# Editing an antibody against an Lrp/AsnC regulator

The target is an Lrp/AsnC family transcriptional regulator from Falsirhodobacter, possibly a single domain of it. Its site spans charged helical surfaces, a loop and neighbouring strands.

Target sequence: MICVFVQFRCAPGKTYEVADAIYDREVVSELYSTSGEWDLMAKVYIPEGSDVGHWLSERLFDIPHIQRTLTTMTFKAF

Starting antibody Fv: VH: QVQLQETGGGLVQPGASMKLSCKASGFKYDFQRMYWVRQRPGQGLEWVAWISSEIGLTDYNDKVKGRATITRDTSSNTAYLQMSSLTSEDTAVYYCARRDSGLAYWGQGTTVTVSS VL: DIVLTQTPLTLPVSPGQRATISCRASQSLYHLFGNILQWYQQKPGQPPKLLVYWADRLASGVPARFSGSGSGTDFTLTIHPVEPEDFATYFCQQDNFKTMTFGGGTKLEIK

Modelled complex:
């Protein structure tokens, strides 16, 4: 498994709808509401050898009202 | 048309094992969890286990932990629940279910009867 | 684990009246996005049917006479007016996306 963080910018007033849909996909381990430029942050475990962009697009990025995403790869937890 | 179909129930002896199947069809996504929920005669509902998509994440109710194994064959869209060391407390209708906000999709259930 | 306590165990009502079913959680069910509590209806010989999710949101196809409310530890399912097809057993359920637990059930009976 590889760990990535995905941040979401949602359409105004749609953050809770997007969060509900993210939970329903059952592919994230943690989901947070955040301040600043991004509205949500998800921690996601992805099978090794996967195309990360494609994997996320099939499972999360078709959710309505997502305006932007940022995926941060990780290498080692301290 | 979405469907969930459980099979594999029946009469089993105490101490024996069982293997239940849940075949899913017609769902838009194949990566969501498959849930097993059981109901003892005249009783309420009890979560048993779930399995996530191809990554193999699973979790179990403490009452069945160590005796239960949930697996999934994504090519056949089938989830399996194996349980060993069965007792009369495992007598129940076993349902498989899928989430759509809550557990919105349920099979018709398969009955397991553990009797001496 | 979170324990859900439903009251009453049996609720006699007549068609046309209001039915109110309570579910109390042993700890707050408020999560970042709301209260994660579901309500299900079950008739004999049938699987459960989802009525309400996230405490107060109606599932698709559920009649408007059903409503959910509450927050934190105290939740209610209200049926008004009660119709003849509503006589069934009702379960609340919490889901922390790891485990789930169900209340013991409330049987709605014709008075």

All structures are predicted, and each outcome rests on a computed interface score that no experiment has confirmed. H: and L: mark the antibody's heavy and light chains, each numbered sequentially; unprefixed residues belong to the target. Each mutant is made from, and compared with, the working design, the best so far.

## Mutant 1

What does H:R33L/H:E54R/L:F33R do?

It is far inferior by the score, with no reliable pose. Originally, H:R33 lies against E26, H:E54 pairs with R59, and L:F33 covers Y16, A19, Y23, L31 and L40. Arginines facing a positive charge and a hydrophobic patch are plausible liabilities.

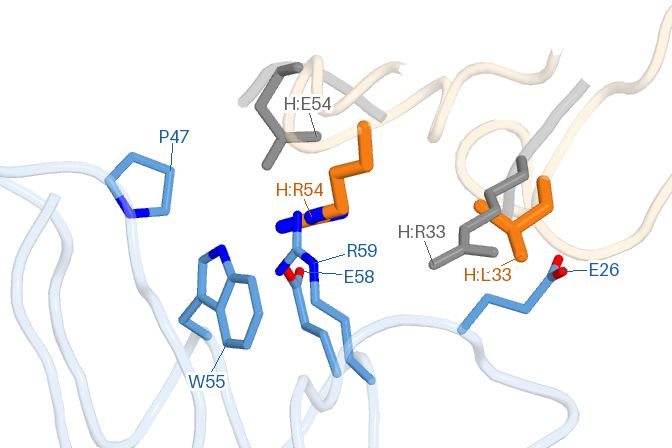
H:E54R/H:R33L overlaid on the earlier pose near E26 and R59, with old side chains gray, new ones orange and target residues blue. Each close-up shows one of several predicted models, with close polar atoms joined by dashes; a bond that most other predictions lack is treated as absent in the text.

## Mutant 2

How does H:F31I/L:H31R/L:F33Y fare?

Binding is predicted to be greatly impaired, and the placement is uncertain. The edits replace H:F31's ring against R25, V27 and R59, change L:H31's hydrogen bond partner for Y23 from histidine to arginine, and add a hydroxyl to L:F33. Any could contribute.

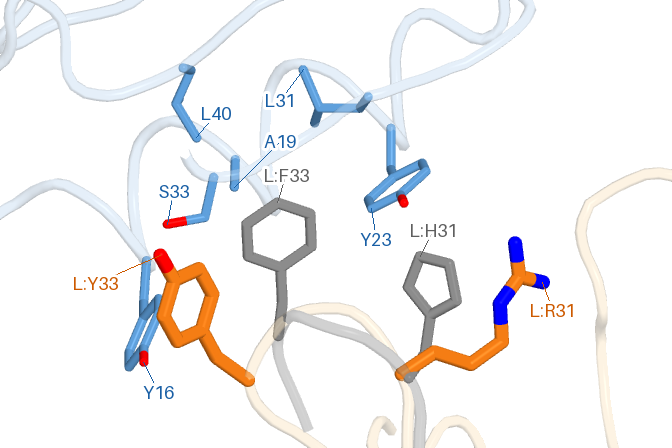
L:F33Y/L:H31R overlaid on the earlier pose near Y16, Y23 and L31.

## Mutant 3

What follows from H:R99G/H:D100E/L:F33L?

The mutant is far inferior by the score and lacks a dependable pose. Glycine cannot reproduce H:R99's salt bridge to E26, glutamate keeps a negative charge where H:D100 neighbours D24, and leucine offers less surface than L:F33.

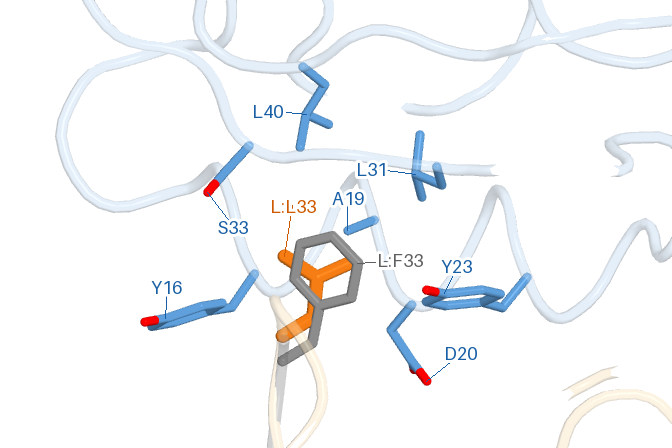
L:F33L beside Y16, A19 and Y23.

## Mutant 4

Does H:D100Q/L:H31R/L:T99S shift the balance?

The score is essentially unchanged, so the working design stays. H:Q100 removes the like charge beside D24, but L:R31 only grazes Y23, losing the hydrogen bond; the effects may cancel. L:T99S makes no lasting contact.

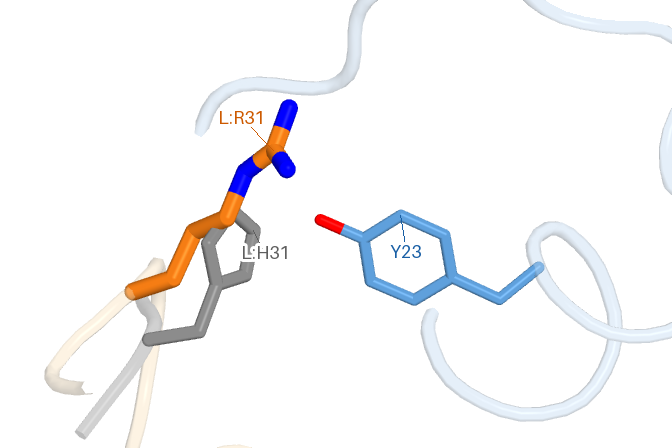
L:H31R beside Y23.

## Mutant 5

How does H:E54D/H:T58P/H:S101K compare?

It is predicted to improve binding and becomes the working design. In CDR-H2, the shorter H:D54 keeps the R59 salt bridge and adds a hydrogen bond to W55. In CDR-H3, H:K101 retains the backbone bond to D24 and pairs with D20. Both suit the local charges, while H:P58 has no steady contact.

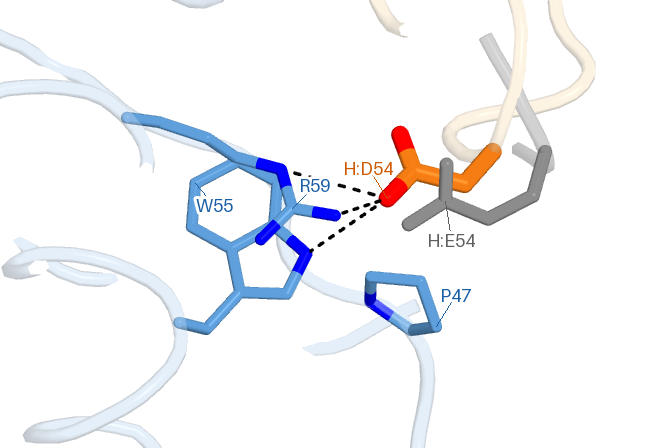
H:E54D near W55 and R59.

## Mutant 6

What happens with H:D54E/H:R99N/L:F33M?

This mutant is inferior by the score. The restored glutamate holds neither W55 nor R59. H:N99 trades the E26 salt bridge for hydrogen bonds to D24, L:M33 shifts from Y16 toward D20 and Y23, and H:K101 releases D20. Losing several charge pairs may explain the drop.

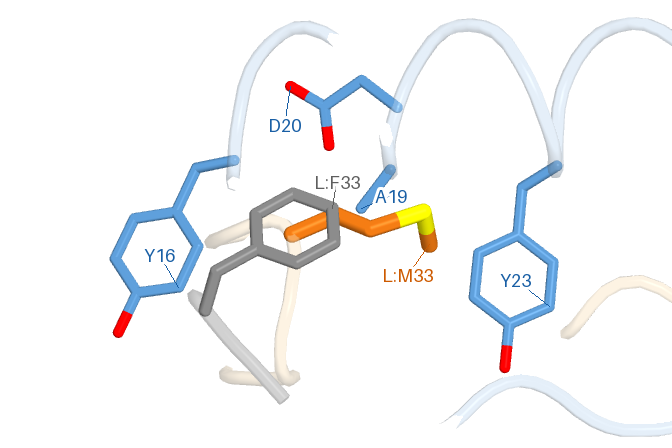
L:F33M among Y16, A19, D20 and Y23.

## Mutant 7

What is the effect of H:S53M/L:N35D/L:D56T?

Superior by the score, it becomes the working design. None of these loop positions touches the target steadily, before or after. Elsewhere, H:K101 gains a salt bridge to D24 and L:R57 loses one to D20, so the contacts leave the gain largely unexplained.

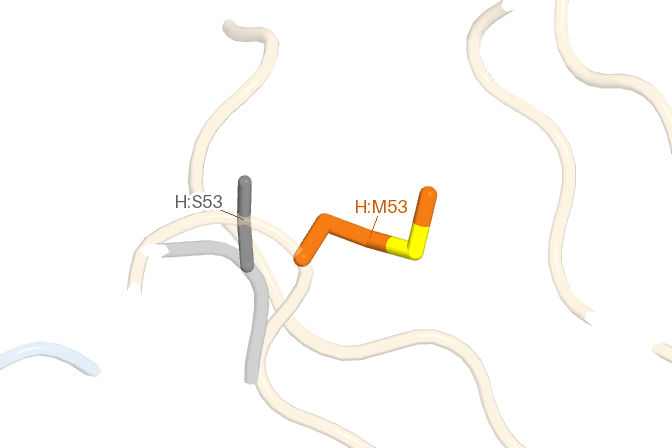
H:S53M, with no target residue close enough to draw.

## Mutant 8

Where does H:D54E/H:R99G/L:R57Y land?

A large impairment of binding is predicted, without a trustworthy pose. The edits lengthen R59's partner, remove the side chain paired with E26, and replace L:R57, which now hydrogen-bonds to Y16. Both mutants carrying H:R99G fare badly, though neither isolates it.

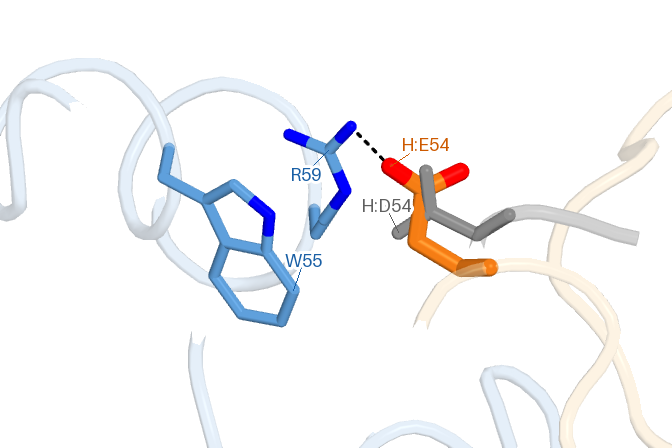
H:D54E near W55 and R59.

## Mutant 9

What does H:R33K/H:I55L/L:L32Q change?

By the score it is about level, and it is not kept. H:K33 preserves the backbone bond to E26, and H:L55 still rests on M1 and P47. L:Q32 keeps Y32 but leaves L31, which L:F33 picks up along with Y23 and Y32, perhaps compensating.

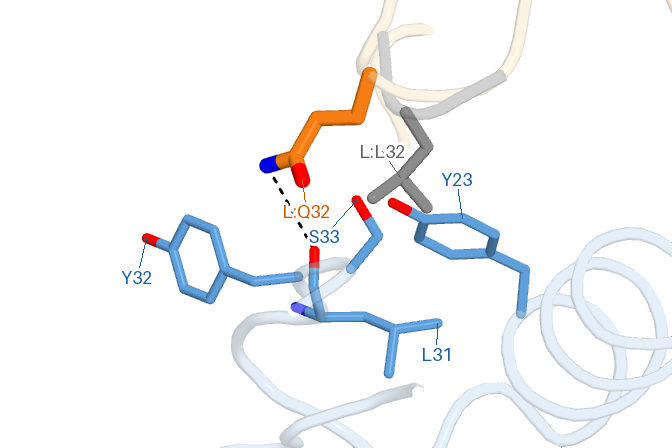
L:L32Q near L31, Y32 and S33.

## Mutant 10

How does H:D54T/L:L32Y/L:R57H perform?

It is predicted to impair binding sharply. Neutral H:T54 gives up the R59 salt bridge, and L:H57 loses Y16. The bulkier L:Y32 moves from L31 and Y32 to Y16 and A19, apparently displacing L:F33 from Y16.

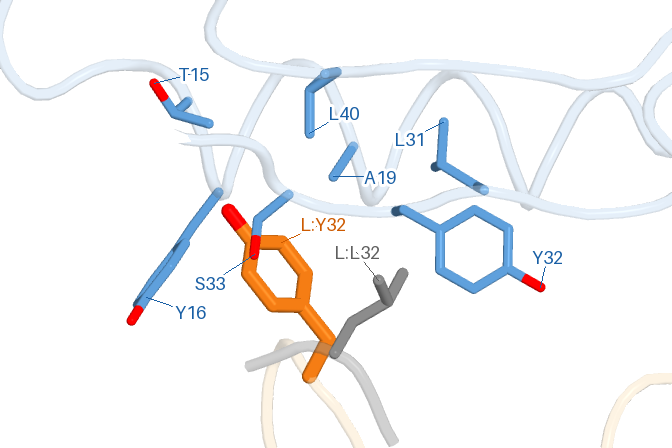
L:L32Y near Y16, A19, L31 and Y32.

## Mutant 11

What comes of H:K101R/L:R57K/L:D95K?

The result is far inferior by the score. H:R101 keeps the backbone bond to D24 but loses lysine's salt bridges to D20 and D24. L:K57 leaves Y16 for D20, and L:K95 gains a backbone bond with Y23. Keeping a charge does not guarantee keeping its partners.

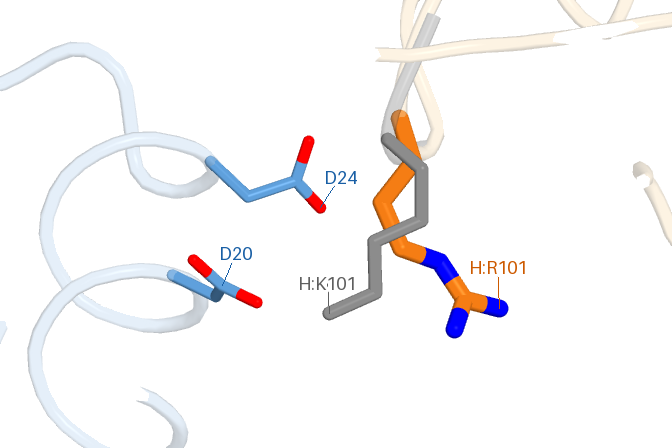
H:K101R near D20 and D24.

## Mutant 12

What about H:Y29K/H:Y35H/L:W54Y?

The edits are predicted to impair binding. H:Y29's hydrogen bonds to R25 and D62 give way to a probably repulsive lysine beside R25. H:H35 still bonds to E26 but loses the packing, while L:Y54 exchanges aromatic contacts with Y16 and Y23 for D20.

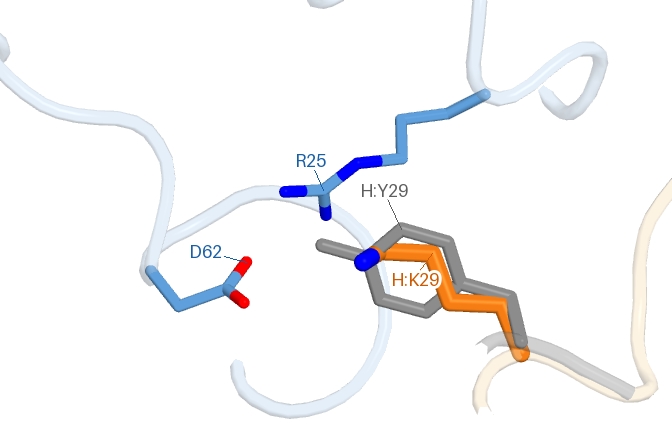
H:Y29K near R25 and D62.

## Mutant 13

How does H:Y29P/L:L32I/L:R57K turn out?

By the score it is far inferior. Proline loses H:Y29's hold on R25 and D62, L:I32 slides from L31 and Y32 to S33, and L:K57 loses Y16. Contacts thus thin out in both chains.

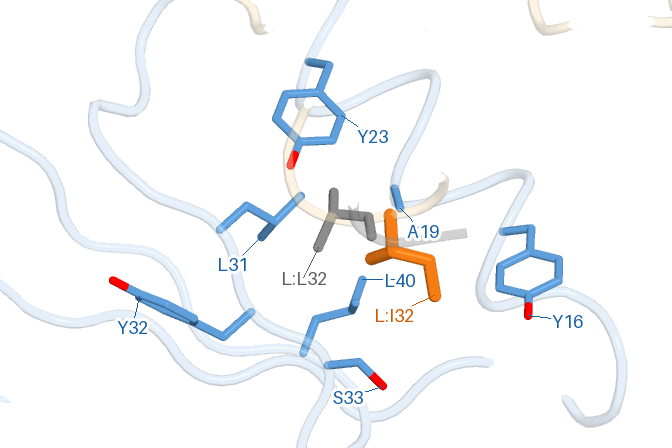
L:L32I near L31, Y32 and S33.

## Mutant 14

What does L:L32V/L:R57N/L:F97L bring?

Impaired binding is predicted. L:V32 trades L31 for S33, the short L:N57 loses Y16, and L:L97 still meets Y23. H:Y29 also releases D62 and H:K101 loses its D24 salt bridge, suggesting that the effects spread across the interface.

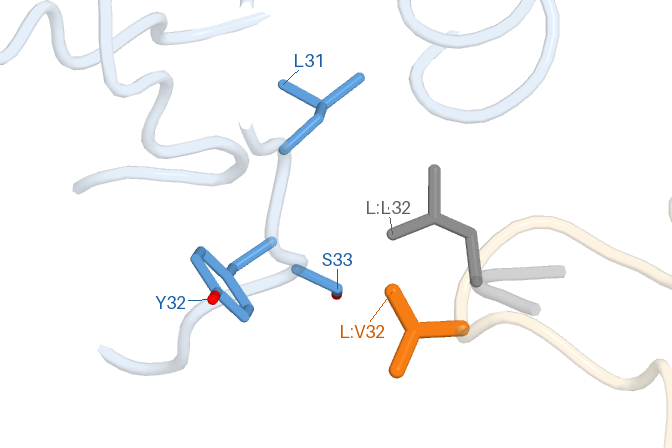
L:L32V near L31, Y32 and S33.

## Mutant 15

Where does H:Q32G/L:D95S/L:F97L stand?

It is inferior by the score. Glycine removes H:Q32's hydrogen bond to the D24 backbone, and L:S95, like the aspartate, has no steady contact. L:L97 extends from Y23 to S29 and E30, but may match Y23 less well than an aromatic ring.

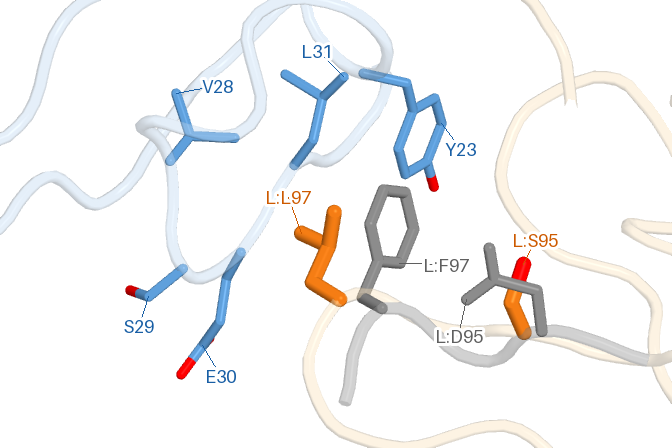
L:F97L/L:D95S near Y23, S29 and E30.

## Mutant 16

What results from H:R99T/L:F33Y/L:F97W?

Binding is predicted to be heavily impaired. H:T99 reduces the E26 salt bridge to a hydrogen bond, and L:Y33 loses T15, S33 and L40. H:K101 drops both salt bridges. These losses seem to outweigh L:W97's new hydrogen bond to Y23 and contacts with V28 and E30.

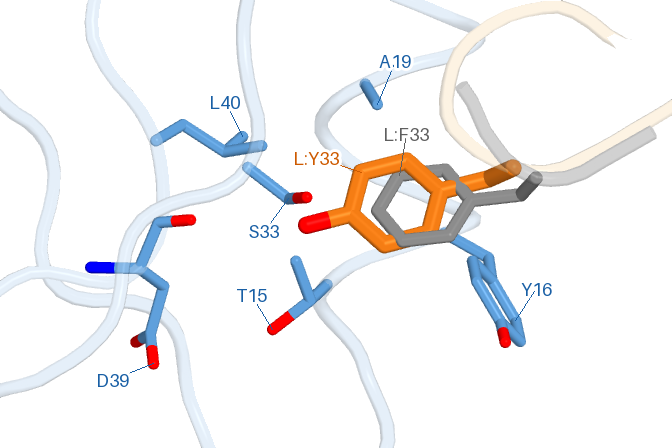
L:F33Y near Y16, A19 and L40.

## Mutant 17

What is the verdict on H:F31E/H:D54F/L:F33I?

It is far inferior by the score, and no convincing pose emerges. H:F31E puts a charge where a ring met V27, H:D54F removes R59's acidic partner, and L:F33I shrinks the side chain covering Y16 and A19. Their separate costs are unknown.

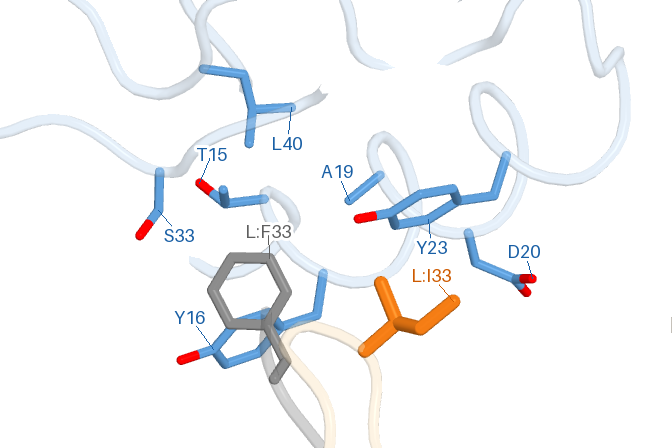
L:F33I near Y16, A19 and L40.

## Mutant 18

How does H:R99N/L:H31F/L:D95S fare?

It is predicted to improve binding and is carried forward. H:N99 exchanges the E26 salt bridge for hydrogen bonds to D24's side chain and backbone. Two previously unengaged positions converge on Y23: L:F31 packs against it and L31, while L:S95 hydrogen-bonds to it. L:R57 replaces H:K101 as D20's salt-bridge partner. H:R99N and L:D95S each appear in an inferior mutant too, so context seems to matter.

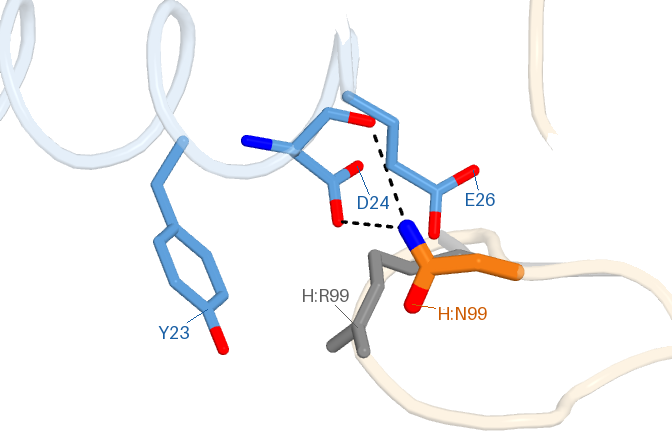
H:R99N near Y23, D24 and E26.

## What this target wants

The best design combines the edits of mutants 5, 7 and 18. It is far superior to the start by the score, with a confidently predicted interface.

Final sequence: VH: QVQLQETGGGLVQPGASMKLSCKASGFKYDFQRMYWVRQRPGQGLEWVAWISMDIGLPDYNDKVKGRATITRDTSSNTAYLQMSSLTSEDTAVYYCARNDKGLAYWGQGTTVTVSS VL: DIVLTQTPLTLPVSPGQRATISCRASQSLYFLFGDILQWYQQKPGQPPKLLVYWATRLASGVPARFSGSGSGTDFTLTIHPVEPEDFATYFCQQSNFKTMTFGGGTKLEIK

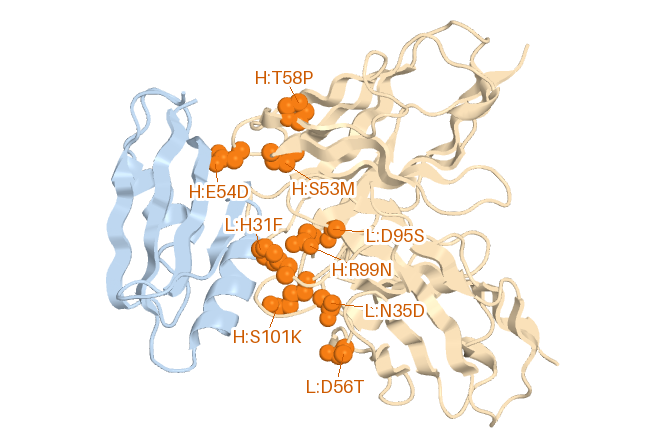
The final complex, with the target pale blue, the binder pale orange and changed side chains as orange spheres.

The predictions favor aromatic rings around Y23, supplied by L:F31, L:F33, L:W54 and L:F97, with L:S95 adding a hydrogen bond. On the heavy chain they favor H:Y29 and H:F31 against R25, a short acid at H:D54 for R59, and hydrophobic bulk at H:I55 for M1 and P47.

Acidic D20, D24 and E26 suit positive or hydrogen-bonding partners: L:R57 for D20; H:Q32, H:N99 and H:K101 for D24; and H:Y35 and the H:R33 backbone for E26.

The predictions discourage replacing L:F33 or L:R57, shrinking H:R99 to glycine, removing the acid opposite R59, and placing a positive charge beside R25. Since every mutant combines edits, each preference remains an inference.